Biochemist: How does the starting nanobody sit on its target, a PilZ domain-containing protein from Pseudomonadota?

The nanobody is: EVQLVESGGGLVQPGGSLRLSCTTSTSGLRVVYMGWYRQAPGKQRELVASILSGGSTFYADSMKGRFTISRDNARNTVFLEMNNLTTEDTAVYYCNAFVEINPDKLREYWGQGTQVTVSS

The target is: MQTCLSAIDARHANRHDVEYQVIAQHRRLGEFPLSIGNISASCFLGTHVRSLRRGDRVSMRLPVVGWIEAHLVWASDERAGFQFERLIRIDDFTDLLAALENK

In silico complex, binder last:
């Protein structure tokens, strides 16, 4: 089972290390850059995350998946865990990983 | 194609002020984020301040109250007003920007840096 509840959870084996930056959208901040450091079908680690608080919702467009929303679950040391509002289908996740690794 | 040009560094006495500027040259691409980092000798590069295209700002705790970041979206130029400088502010200051390459992708760019030296 994959969980998004803590910084320790971001290191679980079901997470894939990536280096990908997207334009994210937030009600208060508008558009902002969001760096993704690792990802699973249900969660991702944001890096260099500033100005967001627990429960903040963001939306972004990912390859294969299209528009998806997530909310911030935890934040520490400019890192933050985000939980997707829907689970990414396994087939789509496999294709997403390939697209993210090719950038 | 995308270039960041910093200016405004130099030598200043303690208690003095400097204003840094950085222009991000693009071919019509949007600049989503602009910021300033600094690196003192023997130290790691650290964030000083950043600003989003919508105007939201962030300051590292040690800079609050002394430094002000602002931007001119029409010129893709970011400014850092530094007041009440001390010798501990001596560092190379780097401009940083995230530019929208296409709707799905941002790219990070850095300037070459401008030296700020605070010395009597």
């Amino acid at each position: 089972m994959q969980t998004c509840l803590s910084a320790i959870d971001a290191r679980h084996a079901n997470r894939h290390d990536v280096e990908y930056q997207v334009i994210a959208q937030h009600r208060r901040l508008g558009e902002f850059p969001l760096s993704i450091g690792n990802i699973s079908a249900s969660c991702f680690l944001g890096t260099h995350v500033r100005s967001l608080r627990r429960g903040d919702r963001v939306s972004m467009r990912l390859p294969v998946v299209g528009w998806i929303e997530a909310h911030l679950v935890w934040a520490s040391d400019e890192r933050a865990g985000f939980q997707f509002e829907r689970l990414i289908r396994i087939d789509d996740f496999t294709d997403l990983l390939a697209a993210l690794e090719n950038k | 194609e995308v270039q960041l040009v910093e200016s405004g560094g130099g030598l200043v006495q303690p208690g003095g002020s400097l204003r840094l500027s950085c222009t991000t040259s693009t071919s019509g691409l949007r600049v989503v984020y602009m910021g300033w980092y600094r690196q003192a000798p023997g130290k790691q590069r650290e964030l000083v301040a950043s600003i989003l295209s919508g105007g939201s700002t962030f300051y590292a705790d040690s800079m609050k109250g002394r430094f002000t970041i602002s931007r001119d979206n029409a010129r893709n130029t970011v400014f850092l007003e530094m007041n009440n400088l001390t010798t501990e502010d001596t560092a190379v200051y780097y401009c940083n920007a995230f530019v929208e390459i296409n709707p799905d992708k941002l790219r990070e760019y850095w300037g070459q840096g401008t030296q700020v030296t605070v010395s009597s």

Structural biologist: It has no reliable placement on the target. All the structures and binding outcomes here are computed predictions, not measurements. Residues are numbered sequentially along each chain, not by an antibody scheme.

Biochemist: What does E100Q, in the binder's CDR3, do?

Structural biologist: Without a settled pose, E100 has no contacts to assign. The modelled interaction gets much stronger, and this mutant becomes the current lead. Q100 rests against target I23, probably because a neutral amide is easier to bury beside a hydrophobic side chain than a carboxylate is.

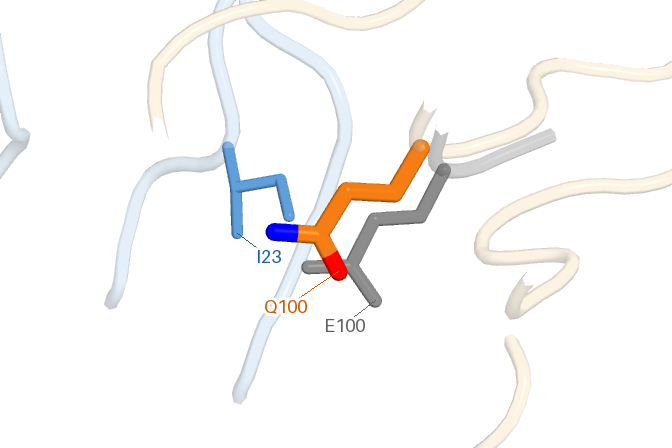
E100Q beside target I23, with the old side chain gray, the new one orange and target residues blue. The close-ups each come from a single predicted structure, whose polar contacts are dashed; the text goes by what most predictions agree on, which may be fewer bonds.

Biochemist: And P103E/L106I, in the same loop?

Structural biologist: Binder P103 grazes target R61. L106 lies against target Q21, V22, I23 and P33, and its backbone hydrogen-bonds to that of Q21. Predicted binding is reduced. E103 gains a salt bridge to R61 and I106 keeps the packing, but the backbone bond goes, as does binder K105's contact with target Y20. Either substitution could be responsible.

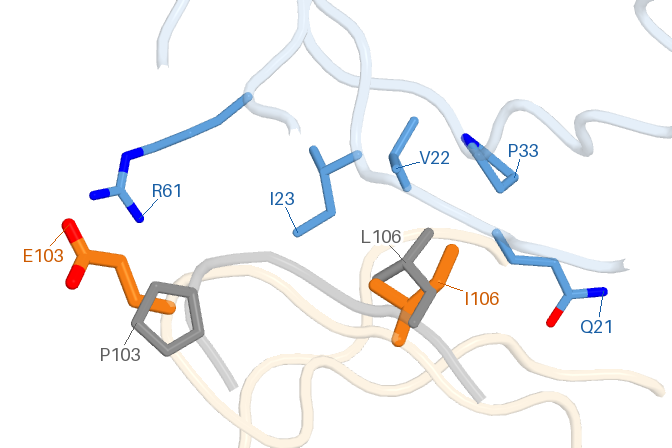
P103E/L106I with target Q21, V22, I23, P33 and R61.

Biochemist: What about R107Y?

Structural biologist: This CDR3 arginine has no stable contact with the target. The modelled interaction gets weaker. Tyrosine finds no steady partner either, so the contacts don't explain the loss.

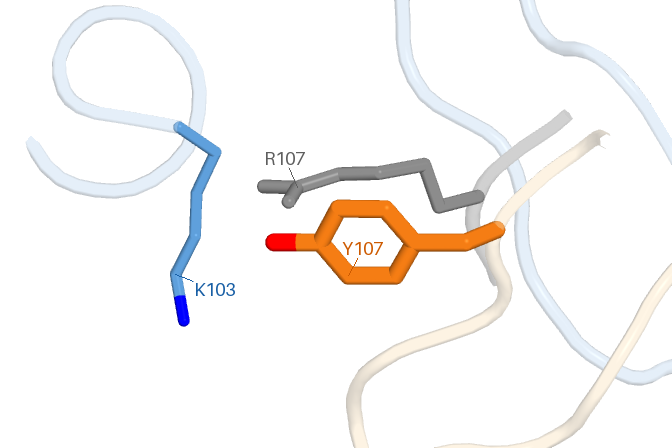
R107Y, shown with target K103.

Biochemist: How does S56D/F58L fare in CDR2?

Structural biologist: Binder S56 brushes target R28 and L29, while F58 leans on target R50. Predicted binding is greatly reduced, leaving no dependable pose. A charge beside L29 or the loss of a ring against R50 could be costly, but this pair cannot separate the two.

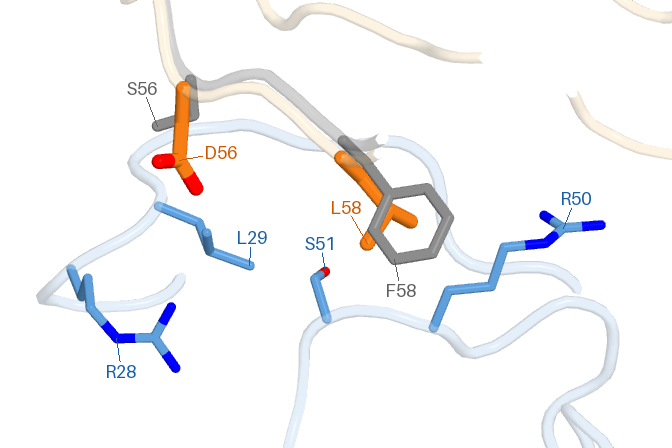
S56D/F58L with target R28, L29, R50 and S51.

Biochemist: And R30G in CDR1?

Structural biologist: Binder R30 forms a salt bridge with target E31. With glycine, the modelled interaction gets far weaker and the placement becomes uncertain. Losing the charge pair is the likely cause, perhaps along with a more flexible loop.

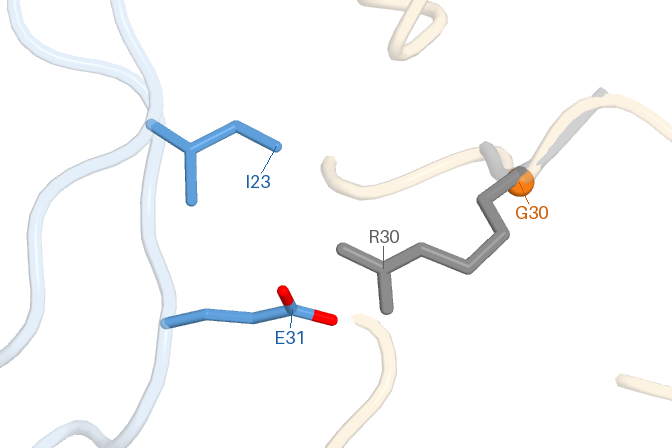
R30G laid onto the current lead's pose, with target I23 and E31.

Biochemist: What does L106I do alone?

Structural biologist: It replaces the leucine that bonds to target Q21's backbone and nestles against Q21, V22, I23 and P33. Predicted binding is reduced. Isoleucine keeps those neighbours, but the backbone bond and binder K105's contact with target Y20 disappear again. Branching next to the backbone may disturb how CDR3 lines up with the target strand.

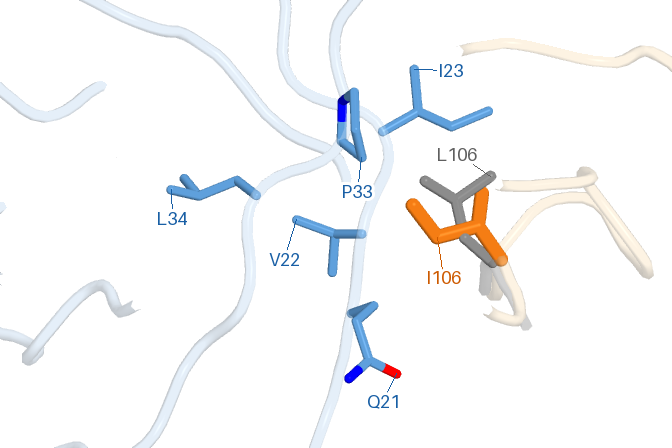
L106I among target Q21, V22, I23, P33 and L34.

Biochemist: And in the combination F58Y/L106I?

Structural biologist: Binder F58 contacts target R50, and L106 holds the target's Q21 strand. This mutant's modelled interaction is weaker than the current lead's. Y58 still meets R50, while I106 packs without the backbone bond. Binder V32 also loses target E31, and binder D104 its packing against target R61. The tyrosine evidently doesn't make up for L106I.

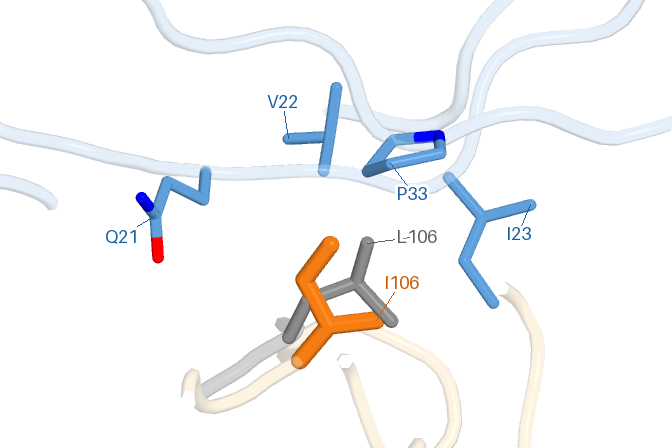
L106I from the double mutant, with target Q21, V22, I23 and P33.

Biochemist: What happens with S56V?

Structural biologist: The serine only skims target R28 and L29. Predicted binding is improved, so S56V joins E100Q in the current lead. Valine packs against L29, which suggests that this spot suits a nonpolar side chain.

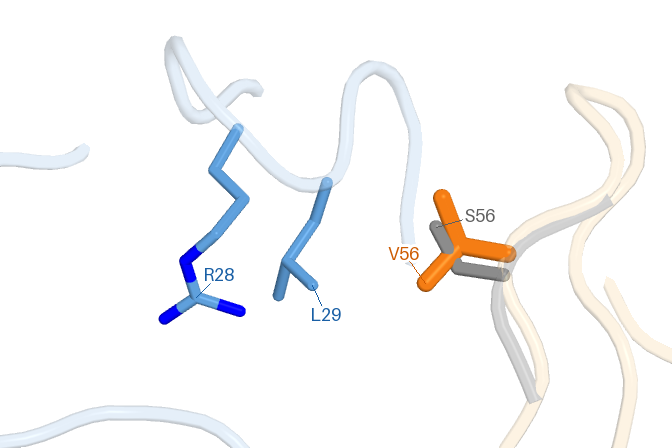
S56V near target R28 and L29.

Biochemist: How does L106I behave on that background?

Structural biologist: L106 still has its packing and its backbone bond to target Q21. This time the modelled interaction gets much weaker. I106 again keeps the packing and loses the bond, and binder F58 comes away from target R50, so the disturbance may reach beyond CDR3.

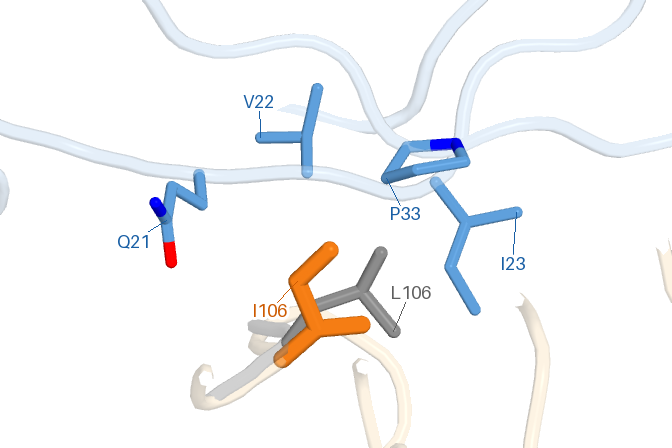
L106I on the S56V background, with target Q21, V22, I23 and P33.

Biochemist: What about an aromatic there, L106Y?

Structural biologist: Leucine occupies the patch formed by target Q21, V22, I23 and P33. With tyrosine, predicted binding is sharply reduced, and no trustworthy pose remains. The ring may be too bulky to let the two backbones pair.

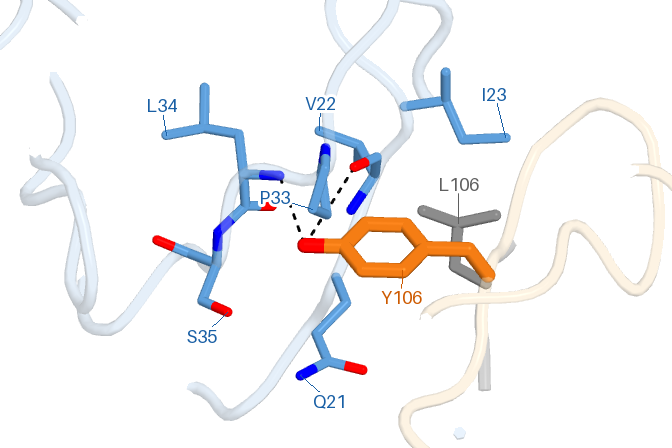
L106Y with target Q21, V22, I23, P33, L34 and S35.

Biochemist: And a smaller ring, L106H?

Structural biologist: The same leucine contacts are at stake. The modelled interaction is again far weaker, with no clear placement. Histidine is flat and more polar, and together the substitutions suggest that this patch favors leucine's shape as well as its hydrophobicity.

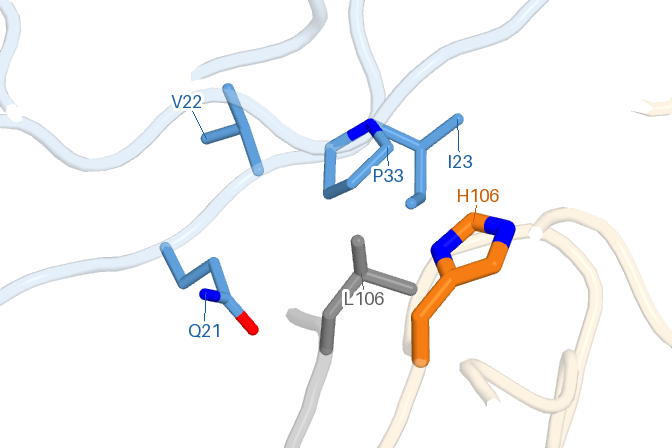
L106H with target Q21, V22, I23 and P33.

Biochemist: What does L52E do in CDR2?

Structural biologist: Binder L52 sits against target L29 and F32. Predicted binding is greatly reduced, and the nanobody has no well-defined pose. Glutamate would probably have to shed water beside two hydrophobic residues that offer its charge nothing in return.

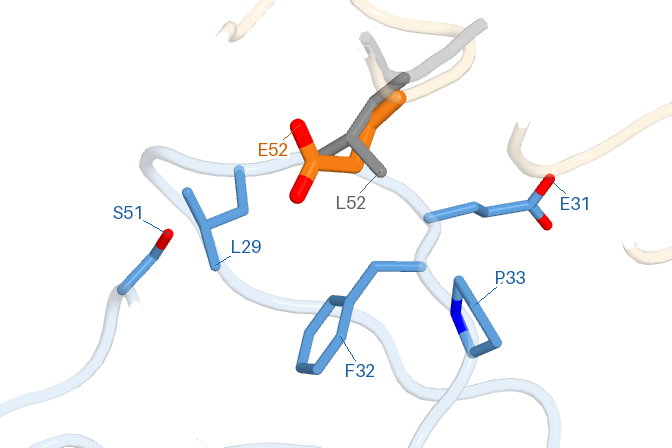
L52E with target L29, E31, F32, P33 and S51.

Biochemist: How about S53V/K105R?

Structural biologist: S53 in CDR2 hydrogen-bonds to target E31, and K105 in CDR3 lies against target Y20. The modelled interaction gets stronger, and both substitutions enter the current lead. V53 hardly contacts E31, and binder D104 loses a backbone hydrogen bond to Y20. R105, however, keeps Y20 and reaches target K103, packing against it and hydrogen-bonding to its backbone. Arginine's reach may outweigh the losses, though neither substitution is tested alone.

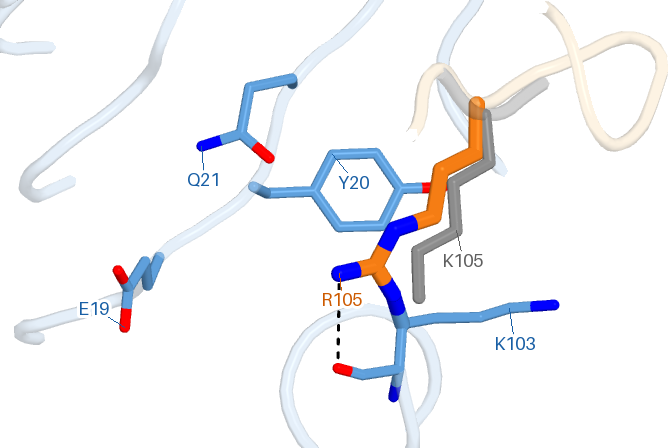
K105R with target E19, Y20, Q21 and K103.

Biochemist: And V32I/Y33E in CDR1?

Structural biologist: Binder V32 touches target I23, E31 and F32, and Y33 touches target P33. Predicted binding is improved, making this the current lead. I32 adds P33 to its contacts. E33 keeps P33, hydrogen-bonds to target H48 and forms a salt bridge with target R50. Binder F58 gains target L29 and S51, and binder F98 gains H48, while binder D104 loses target P63. Fuller packing and charge pairing could both contribute.

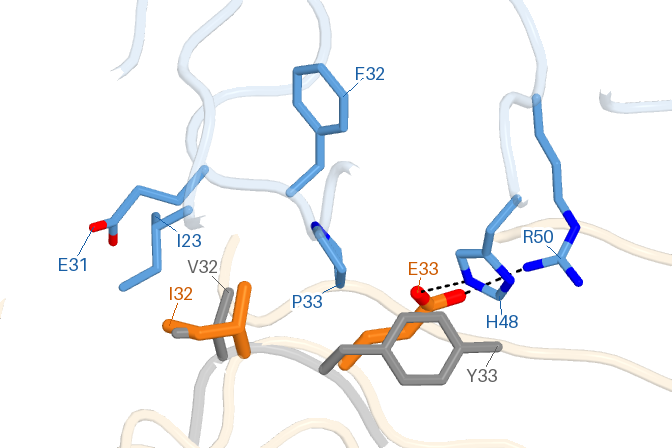
V32I/Y33E with target I23, E31, F32, P33, H48 and R50.

Biochemist: What comes of R30N/L106R?

Structural biologist: Binder R30 pairs with target E31, and L106 fits against the target's Q21 strand and P33. The modelled interaction gets far weaker, and the pose is no longer reliable. Asparagine cannot make the salt bridge, and arginine brings charge to a largely nonpolar patch. Either might account for the result.

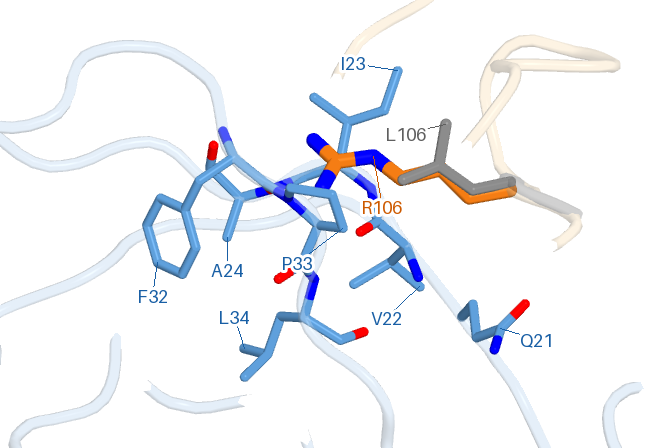
L106R laid onto the current lead's pose, with target Q21 to A24 and F32 to L34.

Biochemist: And S50W/R107Y?

Structural biologist: S50 in the binder's CDR2 hydrogen-bonds to target R50, and binder R107 now just brushes target Q21. Predicted binding is reduced, and the nanobody sits differently. W50 packs against R50 in place of the hydrogen bond, and Y107 has no lasting contact. Tryptophan's bulk may force the shift, but R107Y was unfavorable alone on an earlier lead, so the blame is uncertain.

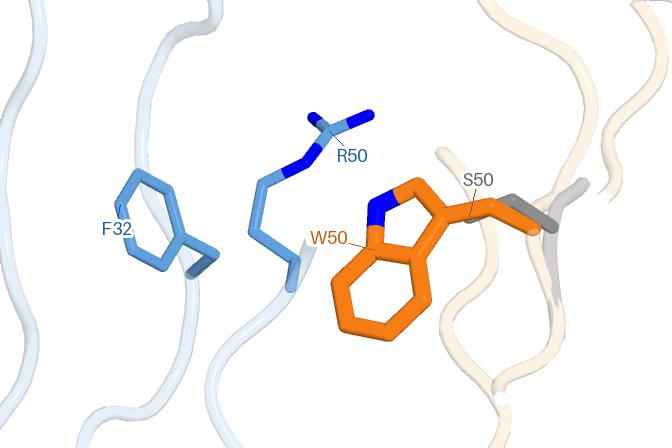
S50W with target F32 and R50, the previous binder laid onto the new pose.

Biochemist: What does F98Y do in CDR3?

Structural biologist: F98 contacts target Q21, P33 and H48. Predicted binding is essentially unchanged, so the current lead keeps phenylalanine. Y98 has the same partners, and binder D104 regains target P63. The hydroxyl seems to be tolerated without adding much.

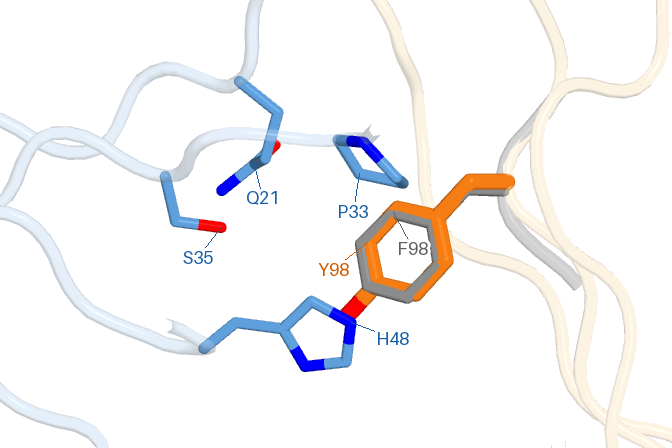
F98Y with target Q21, P33, S35 and H48.

Biochemist: Which design is best overall?

Structural biologist: The one carrying V32I/Y33E/S53V/S56V/E100Q/K105R. Its predicted binding is greatly improved over the start, and its interface is modelled with confidence.

Its sequence is: EVQLVESGGGLVQPGGSLRLSCTTSTSGLRVIEMGWYRQAPGKQRELVASILVGGVTFYADSMKGRFTISRDNARNTVFLEMNNLTTEDTAVYYCNAFVQINPDRLREYWGQGTQVTVSS

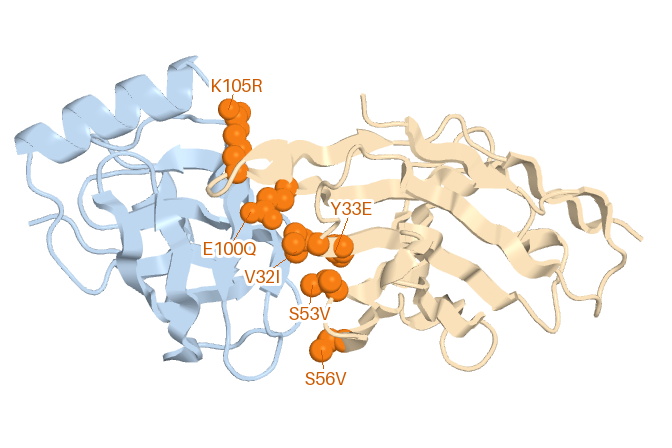
The final complex, with the target pale blue, the binder pale orange and side chains that differ from the start as orange spheres.

Biochemist: So what does this target want from a binder?

Structural biologist: The predictions favor hydrophobic packing flanked by matched charges. In CDR3, that means leucine at 106, with its backbone paired to target Q21, a neutral glutamine at 100 against target I23, and an aromatic ring at 98. Binder I32, L52, V56 and F58 together cover the target's nonpolar I23, L29, F32 and P33.

Around them, binder R30 pairs with target E31, binder D104 with target R61, and binder E33 with target R50, which also hydrogen-bonds to binder Y37 and S50. Binder R105 lies against target Y20 and K103. The evidence for I32, E33, V53 and R105 comes only from paired substitutions.

The predictions disfavor isoleucine or the tested rings at binder position 106, an acidic side chain at 52 or 100, loss of the arginine at 30 and, for reasons the contacts don't show, tyrosine at 107.